The target is a glutaredoxin domain-containing protein from Bacillota.

Target sequence (residues cited without a prefix): MLEVYIKEGCPYCEKQLEVFKRKNLEYKLYNVSVDPEALKRAREEYKADKVPVVVEDGAVKNIGFGGGG

Starting antibody Fv (heavy chain H: and light chain L:, each numbered sequentially): VH: EVKLDETGGGLVQPGRPMKLSCVASGFEFDEAWMNWVRQSPEKGLEWVAQINPEEHLGETYYSDSVKGRFTISRDDSKSSVYLQMNNLRVEDMGIYYCTGFELNKEYWGQGTSVTVSS VL: DVVMTQTPLSLPVSLGDQASISCRSSQSAGPLDDSNDLRWYLQKPGQSPKVLIYKISNRASGVPDRFSGSGSGTDFTLKISRVEAEDLGVYFCSQHHDFKSTFGGGTKLEIK

This is the structural model for those sequences.
């Protein structure tokens, strides 16, 4: 299961979602700007200091996009 | 232990090409965002180019100062990233570093020197 | 593009002094996000830059606790509580904005 954690107004997040669309991938989206539990998971469970955060089957695949976020 | 080893620098005349190579070890290279960053006394540290992992379509990004002249590429089977530099100018001279991002960790190589002079 | 301005350009110190280096960005990371990946690097003579601080205040692995980072918005500071000989070199800050990395011009920490 592919999950992505994003925030509002994030151009790096938009680029990540564009990649998923171009690869025709299905994913579950969490918006940390409005979902405090998603924010807590991203920060505490996945140790992310940037968005987007991509997680596959509980394993973090990337934090940020291209070194940004 | 993470290592990024740059090679290919040296002396080159203006207008000529040069290709830099960087061999990586000690991290998941195929998941890493790889970059070239250069350093000169005049301009300091200057980002040059980035190549995304294949999982992110291998897209490339260039600074305006090198766009159209430089090409970044990668070969994941050799854990290597390359910078093909065409039509070199005096303002391109400096130390070129290979850098990478993996899961919020940032890695830097030792650099290879590029001298553009007649 | 984001412009990163460092001050001072040169900072002469005696060993054991406290040192403070400023970095100012031309653009904020964003008003609704407390996450800012402002980074600090030390380049010792003859070496490549090495990461000291990421996300404003987090020390990279192996960085002594005499280094501390702070700041918000557009203004950031690196402090060294007691300068040691191995701290000498050039300090850079950086941010990543609009898919580009931007670096400050550097601050040379040197002995008086």
């Amino acid at each position: 299961m592919l999950e992505v954690y994003i925030k509002e107004g994030c151009p790096y997040c938009e680029k990540q979602l564009e990649v998923f669309k171009r690869k025709n991938l299905e994913y579950k989206l969490y918006n940390v700007s409005v979902d405090p539990e998603a924010l807590k998971r991203a920060r505490e469970e996945y140790k992310a200091d940037k968005v987007p955060v991509v997680v596959e089957d509980g394993a973090v695949k990337n934090i940020g996009f291209g070194g940004g976020g | 232990e993470v290592k990024l080893d740059e090679t290919g620098g040296g002396l080159v005349q203006p207008g000529r090409p040069m290709k830099l190579s960087c061999v990586a070890s000690g991290f998941e290279f195929d998941e890493a965002w790889m970059n070239w960053v250069r350093q000169s006394p005049e301009k300091g540290l200057e980002w040059v180019a980035q190549i995304n992992p294949e999982e992110h379509l291998g897209e490339t990004y260039y600074s305006d100062s090198v766009k159209g002249r430089f090409t970044i590429s990668r070969d994941d089977s050799k854990s290597s990233v390359y910078l093909q530099m065409n039509n070199l100018r005096v303002e391109d001279m400096g130390i070129y570093y290979c850098t990478g991002f993996e899961l919020n960790k940032e890695y830097w190589g030792q650099g290879t020197s590029v001298t553009v002079s007649s | 593009d984001v412009v990163m301005t460092q001050t001072p350009l040169s900072l002469p110190v005696s060993l054991g002094d406290q040192a403070s280096i400023s970095c100012r960005s031309s653009q904020s990371a964003g008003p609704l996000d407390d996450s800012n990946d402002l980074r600090w690097y030390l380049q010792k003579p003859g070496q490549s830059p090495k990461v000291l601080i990421y996300k404003i205040s987090n020390r990279a692995s192996g960085v002594p606790d005499r280094f501390s980072g702070s700041g918000s918005g557009t203004d950031f500071t690196l402090k060294i509580s007691r300068v040691e000989a191995e701290d000498l070199g050039v300090y850079f800050c950086s941010q990543h904005h609009d898919f580009k990395s931007t670096f400050g011009g550097g601050t040379k920490l040197e002995i008086k």

All structures and binding effects here are computed predictions, untested by experiment.

## Variant 1

Framework residue L:Tyr54 grazes Asp49, while L:Phe99 in CDR-L3 rests against Pro11, Tyr12 and Lys15. Do L:Tyr54→Arg and L:Phe99→Val impair binding?

Prediction: No, they improve it, and this variant becomes the template for further replacements. L:Arg54 forms a salt bridge with Asp49, while L:Val99 makes no steady contact. The new charge pair may outweigh the lost packing, though contacts also shift elsewhere.

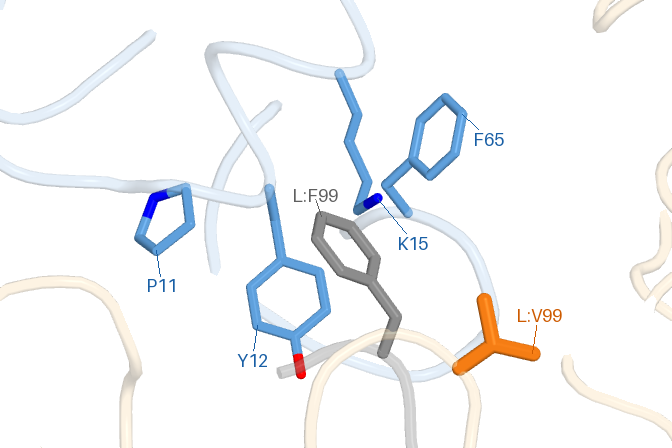
L:Phe99→Val beside Pro11, Tyr12, Lys15 and Phe65, with the old side chain gray, the new one orange and target residues blue. Each close-up shows one of several predicted models, with close polar atoms joined by dashes; some don't hold up in repeat predictions, and the text doesn't count them.

## Variant 2

H:His56 in CDR-H2 hydrogen-bonds to Gln16 and lies against Val19 and Phe65; L:His97 only brushes Tyr12. Could you tell me whether H:His56→Asp with L:His97→Leu improves affinity?

Prediction: No, affinity drops sharply. The variant cannot be placed reliably on the target, so its contacts are unknown. Aspartate may be ill suited to the histidine's hydrophobic neighbors.

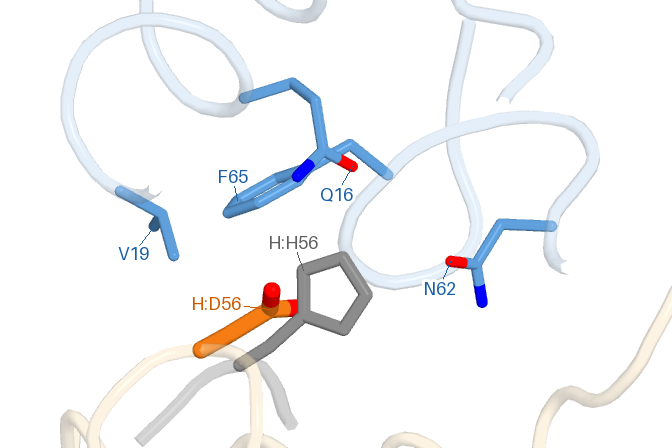
H:His56→Asp near Gln16, Val19, Asn62 and Phe65.

## Variant 3

H:Trp33 in CDR-H1 covers Phe65 and Gly66, and H:Leu103 in CDR-H3 leans on Asn62 and Ile63. What happens to binding with H:Trp33→Asn and H:Leu103→Met?

Prediction: Binding decreases greatly, and again no trustworthy bound arrangement emerges. Losing the broad indole surface is a plausible cause, but methionine may contribute.

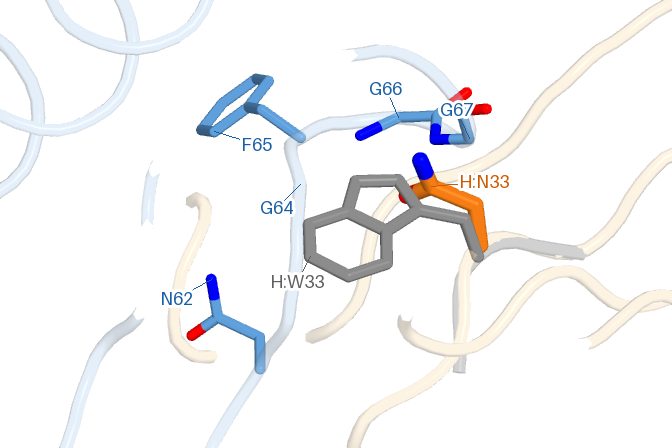
H:Trp33→Asn, overlaid on the template's pose, near Phe65 and Gly66.

## Variant 4

H:Asn104 in CDR-H3 hydrogen-bonds to the backbone of Lys47 and Asp49 and touches Ile63. L:Asp98 in CDR-L3 forms a salt bridge with Lys15. Is binding better after H:Asn104→Asp and L:Asp98→Asn, or not?

Prediction: It's worse. H:Asp104 has no steady contact, and L:Asn98 holds Lys15 by a hydrogen bond instead. Both may matter: aspartate lacks the amide that donates to backbone carbonyls, and asparagine lacks a charge.

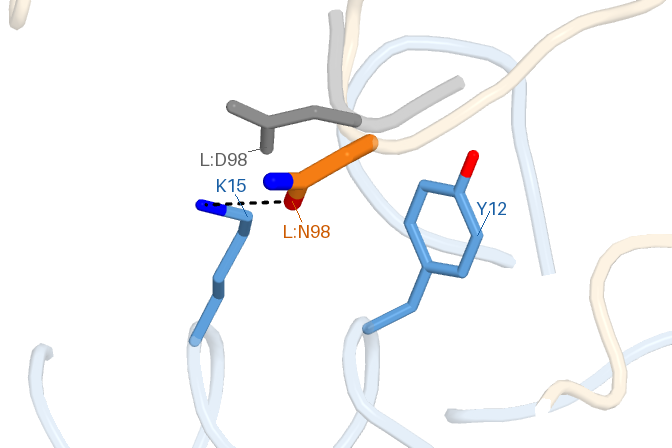
L:Asp98→Asn beside Tyr12 and Lys15.

## Variant 5

H:Leu103 contacts Asn62 and Ile63, and L:Asp98 pairs with Lys15. For H:Leu103→Gly with L:Asp98→Asn, in which direction does binding move, if any?

Prediction: Downward; binding deteriorates. Glycine keeps a backbone hydrogen bond to Lys50 but has no side chain to pack, and L:Asn98 loses the salt bridge. Either loss could be responsible.

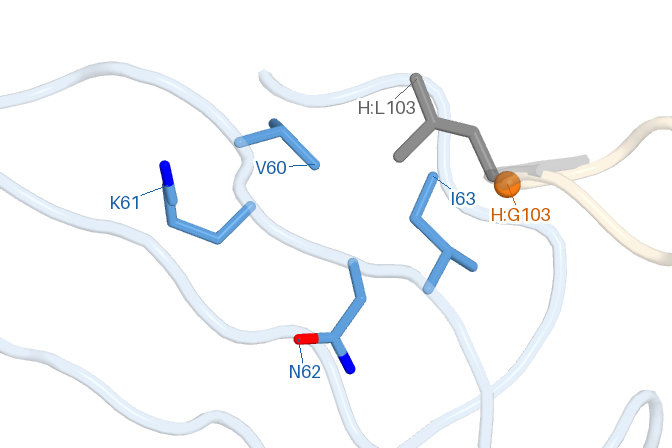
H:Leu103→Gly against the target strand from Val60 to Ile63.

## Variant 6

H:His56 meets Gln16, Val19 and Phe65, while L:Asp98 offsets the charge of Lys15. Do H:His56→Ser and L:Asp98→Tyr impair binding?

Prediction: Yes, severely. Serine hardly reaches the histidine's partners. L:Tyr98 lies against Tyr12 and Lys15, but L:His96 loses its side-chain contacts with Tyr12. The added ring apparently cannot repay these losses and the missing salt bridge.

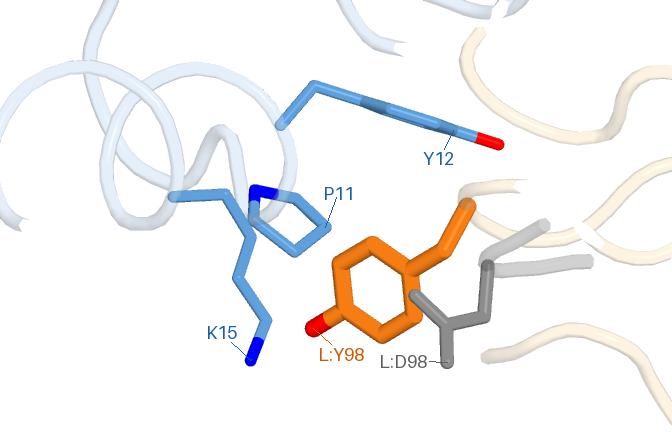
L:Asp98→Tyr beside Pro11, Tyr12 and Lys15.

## Variant 7

H:Leu103 touches Asn62 and Ile63 and bonds through its backbone to Lys50; L:Asp33 in CDR-L1 skims Pro11. Could you tell me whether H:Leu103→Ile with L:Asp33→Asn improves affinity?

Prediction: No, affinity drops. Isoleucine retains only Ile63, and L:Asn33 has no lasting contact. Branching closer to the backbone may fit this strand less well.

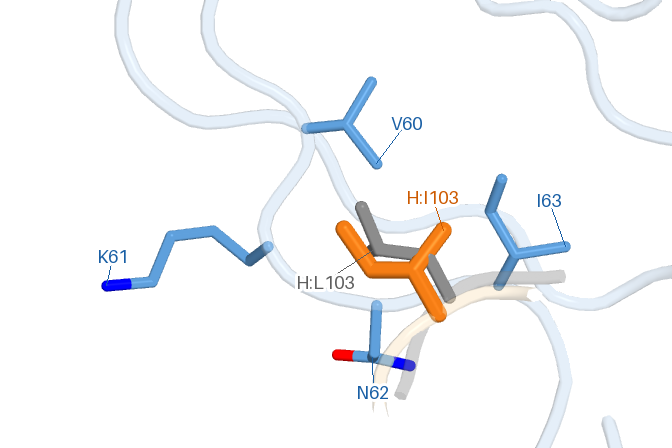
H:Leu103→Ile beside Val60, Lys61, Asn62 and Ile63.

## Variant 8

H:Glu55 in CDR-H2 makes a backbone hydrogen bond to Lys23, and L:Val99 has no steady partner. What happens to binding with H:Glu55→Asp and L:Val99→Phe?

Prediction: Binding increases, making this the template. H:Asp55 adds a salt bridge to Lys23, and the restored L:Phe99 packs against Tyr12, Lys15 and Phe65. Either gain could explain the result, which comes despite L:Asp98 losing its salt bridge.

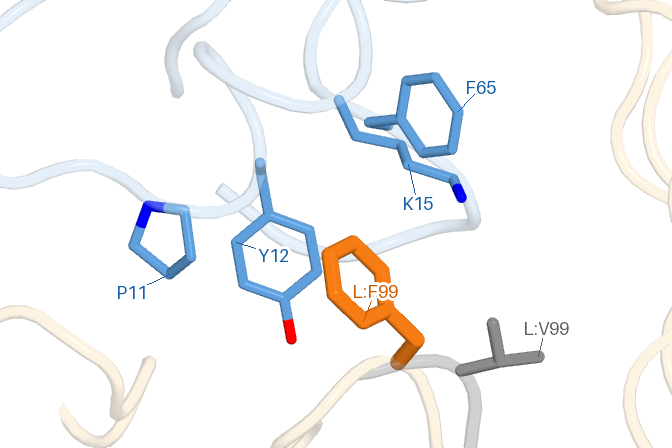
L:Val99→Phe among Pro11, Tyr12, Lys15 and Phe65.

## Variant 9

H:Trp33 and H:His56 both touch Phe65, the former also meeting Gly66 and the latter Gln16 and Val19. Is binding better after H:Trp33→Val and H:His56→Ser, or not?

Prediction: It's far worse. Valine keeps only Gly66, serine keeps only Phe65, and H:Glu59 loses its salt bridge to Arg22. The smaller side chains probably leave this patch poorly covered.

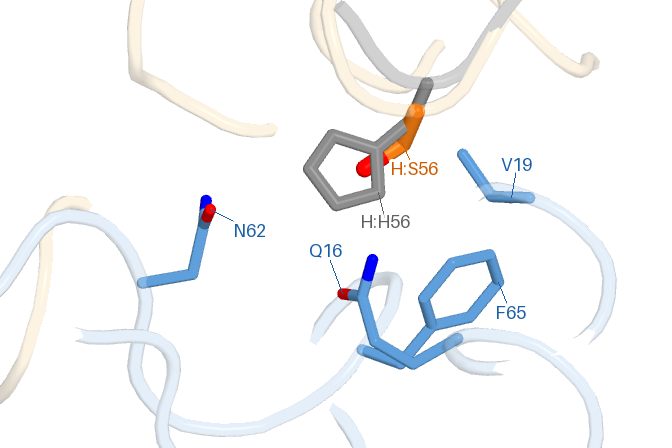
H:His56→Ser near Gln16, Val19, Asn62 and Phe65.

## Variant 10

H:Asn52 in CDR-H2 scarcely reaches Phe65, while L:Phe99 contacts Tyr12, Lys15 and Phe65. For H:Asn52→Phe with L:Phe99→Met, which way does binding move, if at all?

Prediction: Upward; binding improves, and the template takes both replacements. H:Phe52 packs against Phe65, methionine keeps all three packing partners, and H:Gln50 regains a hydrogen bond to the Gly66 backbone. Fuller hydrophobic enclosure of Phe65 is a likely reason, though neither replacement is tested alone.

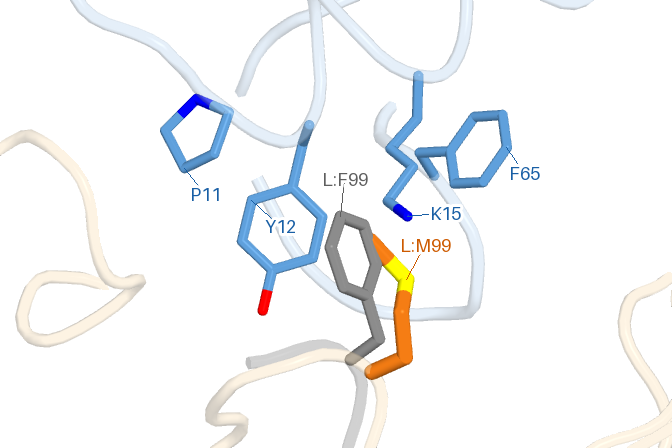
L:Phe99→Met among Pro11, Tyr12, Lys15 and Phe65.

## Variant 11

L:Asp37 in CDR-L1 grazes Gly67, and L:Lys100 in CDR-L3 has no stable contact. Do L:Asp37→Thr and L:Lys100→Gln impair binding?

Prediction: No, binding is left about the same, and the template is kept. Threonine touches Gly68 while glutamine stays unengaged, suggesting that both positions are peripheral.

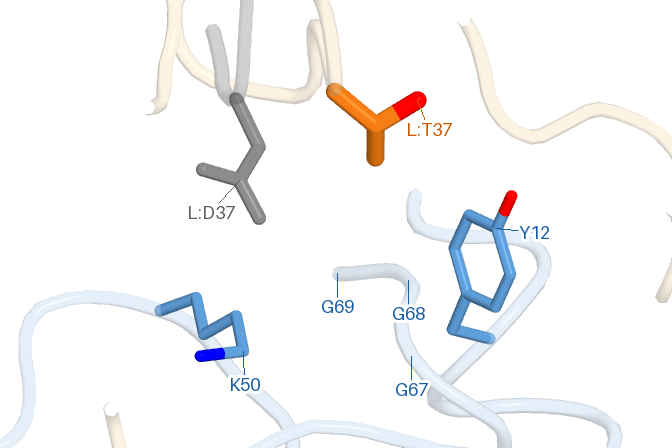
L:Asp37→Thr near Tyr12, Lys50 and Gly67 to Gly69.

## Variant 12

L:Leu32 in CDR-L1 has no steady partner. L:His96 in CDR-L3 hydrogen-bonds to Tyr12 and the Gly66 backbone and lies against Tyr12, Gly67 and Gly68. Could you tell me whether L:Leu32→Phe with L:His96→Leu improves affinity?

Prediction: No, affinity is roughly steady, so neither is adopted. L:Leu96 keeps only Gly67, while L:Phe32 reaches Pro11. Either the new packing compensates, or the histidine's bonds add little.

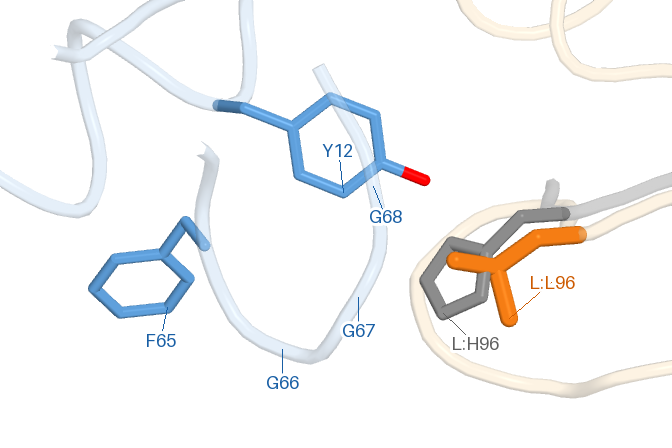
L:His96→Leu beside Tyr12 and Phe65 to Gly68.

## Variant 13

H:Phe52 rests on Phe65, and L:Met99 on Tyr12, Lys15 and Phe65. What happens to binding with H:Phe52→Thr and L:Met99→Phe?

Prediction: Binding decreases. Both positions keep their packing partners, so the contacts offer no clear explanation. Threonine may simply bury less of Phe65.

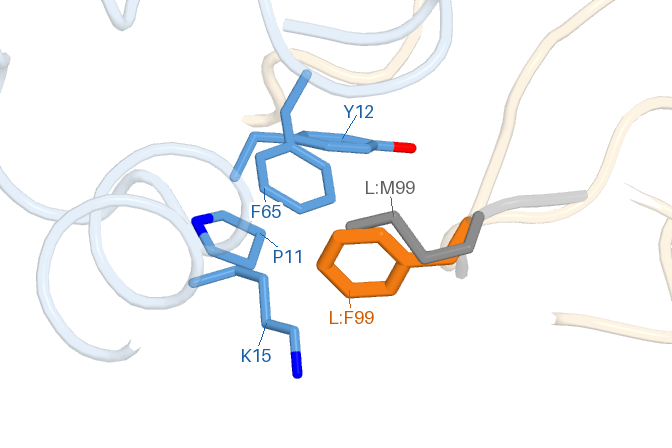
L:Met99→Phe among Pro11, Tyr12, Lys15 and Phe65.

## Variant 14

H:Leu103 lies on Asn62 and Ile63, while H:Asn104 bonds to the Lys47 backbone and touches Asp49 and Ile63. Is binding better after H:Leu103→Gly and H:Asn104→Asp, or not?

Prediction: It's much worse. Glycine only brushes Lys50 and Ile63, and H:Asp104 sits near the likewise negative Asp49. Lost packing and repulsion probably add up.

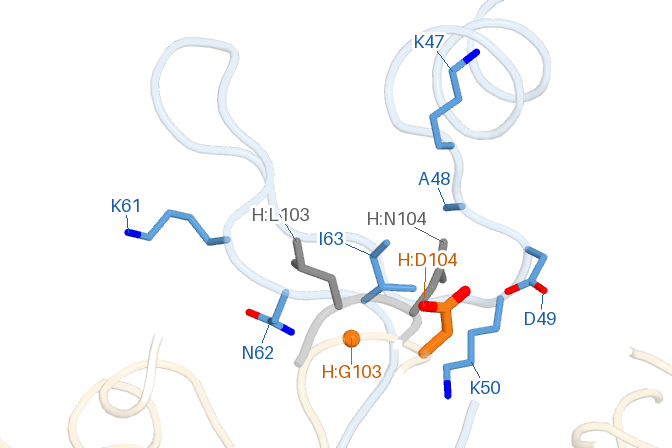
H:Leu103→Gly and H:Asn104→Asp near Lys47 to Lys50 and Lys61 to Ile63.

## Variant 15

L:Asp37 skims Gly67, and L:His96 engages Tyr12 and Gly66 to Gly68. For L:Asp37→Glu with L:His96→Tyr, what is the direction of any change in binding?

Prediction: There is no clear change, and the template stands. Glutamate just reaches Lys50 and Gly67. Tyrosine covers the histidine's partners without its hydrogen bonds, hinting that packing can suffice here.

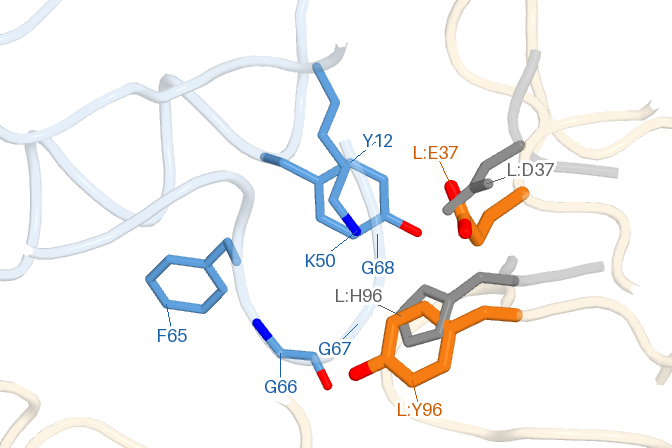
L:His96→Tyr and L:Asp37→Glu near Tyr12, Lys50 and Phe65 to Gly68.

## Variant 16

H:Trp33 spans Phe65 and Gly66, whereas L:Pro31 in CDR-L1 makes no lasting contact. Do H:Trp33→Tyr and L:Pro31→Asn impair binding?

Prediction: Yes, greatly. Tyrosine keeps both partners and adds a hydrogen bond to Asn62, while L:Asn31 stays unengaged, so the contacts do not explain the drop. The larger indole may matter, or proline may hold its loop in shape.

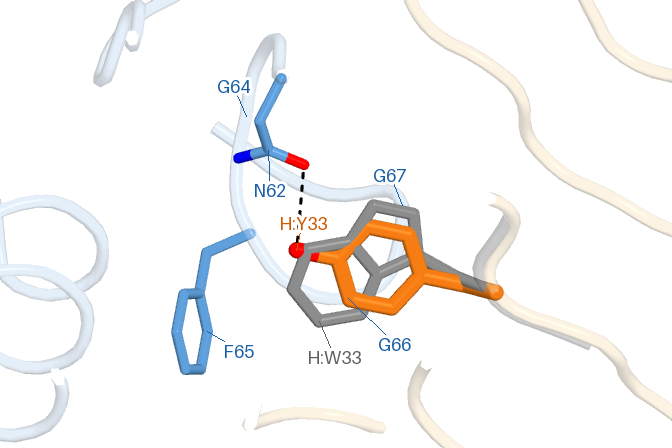
H:Trp33→Tyr beside Asn62 and Gly64 to Gly67.

## Variant 17

H:Glu31 in CDR-H1 forms a salt bridge with Lys61, and H:Gln50 in CDR-H2 hydrogen-bonds to the Gly66 backbone. Could you tell me whether H:Glu31→Val with H:Gln50→Arg improves affinity?

Prediction: No, affinity drops steeply. Valine merely grazes Lys61 and Asn62, while arginine preserves the bond to Gly66. The cost may come from the lost charge pair or from accommodating a bulky cation.

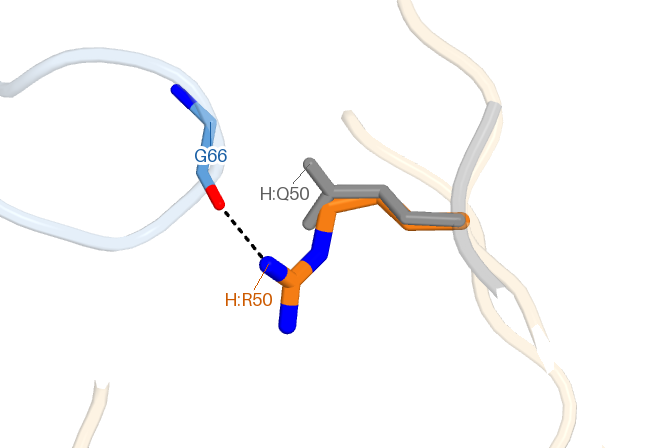
H:Gln50→Arg beside Gly66.

## What the target wants

Variant 10 is the best design, predicted to bind far better than the start. It carries H:Asn52→Phe, H:Glu55→Asp, L:Tyr54→Arg and L:Phe99→Met.

Final sequence: VH: EVKLDETGGGLVQPGRPMKLSCVASGFEFDEAWMNWVRQSPEKGLEWVAQIFPEDHLGETYYSDSVKGRFTISRDDSKSSVYLQMNNLRVEDMGIYYCTGFELNKEYWGQGTSVTVSS VL: DVVMTQTPLSLPVSLGDQASISCRSSQSAGPLDDSNDLRWYLQKPGQSPKVLIRKISNRASGVPDRFSGSGSGTDFTLKISRVEAEDLGVYFCSQHHDMKSTFGGGTKLEIK

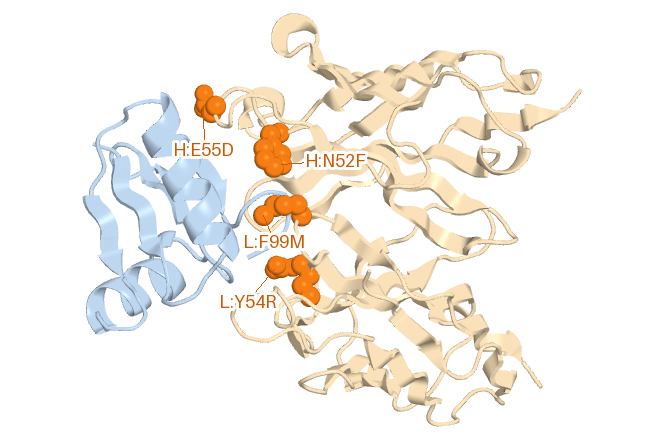
The final complex, target pale blue and binder pale orange, with side chains that differ from the start as orange spheres.

Because replacements come in pairs, preferences at single positions are inferences. The predictions favor surrounding Phe65 with large side chains: H:Trp33, H:Phe52, L:Met99, which also covers Tyr12 and Lys15, and H:His56, which also bonds to Gln16. They favor leucine at H:103 against Asn62 and Ile63, and neutral amides at H:50 and H:104 to bond with the target's backbone.

Around this core, they favor complementary charges, with L:Arg54 facing Asp49, H:Glu31 facing Lys61 and H:Glu59 facing Arg22. H:Asp55 sits by Lys23, though only its backbone bond persists in the final model. L:37, L:96 and L:100 appear more tolerant.

The predictions disfavor shrinking the residues around Phe65, removing or rebranching the H:Leu103 side chain, placing an acid at H:104 near Asp49, and combining arginine at H:50 with loss of the acid at H:31.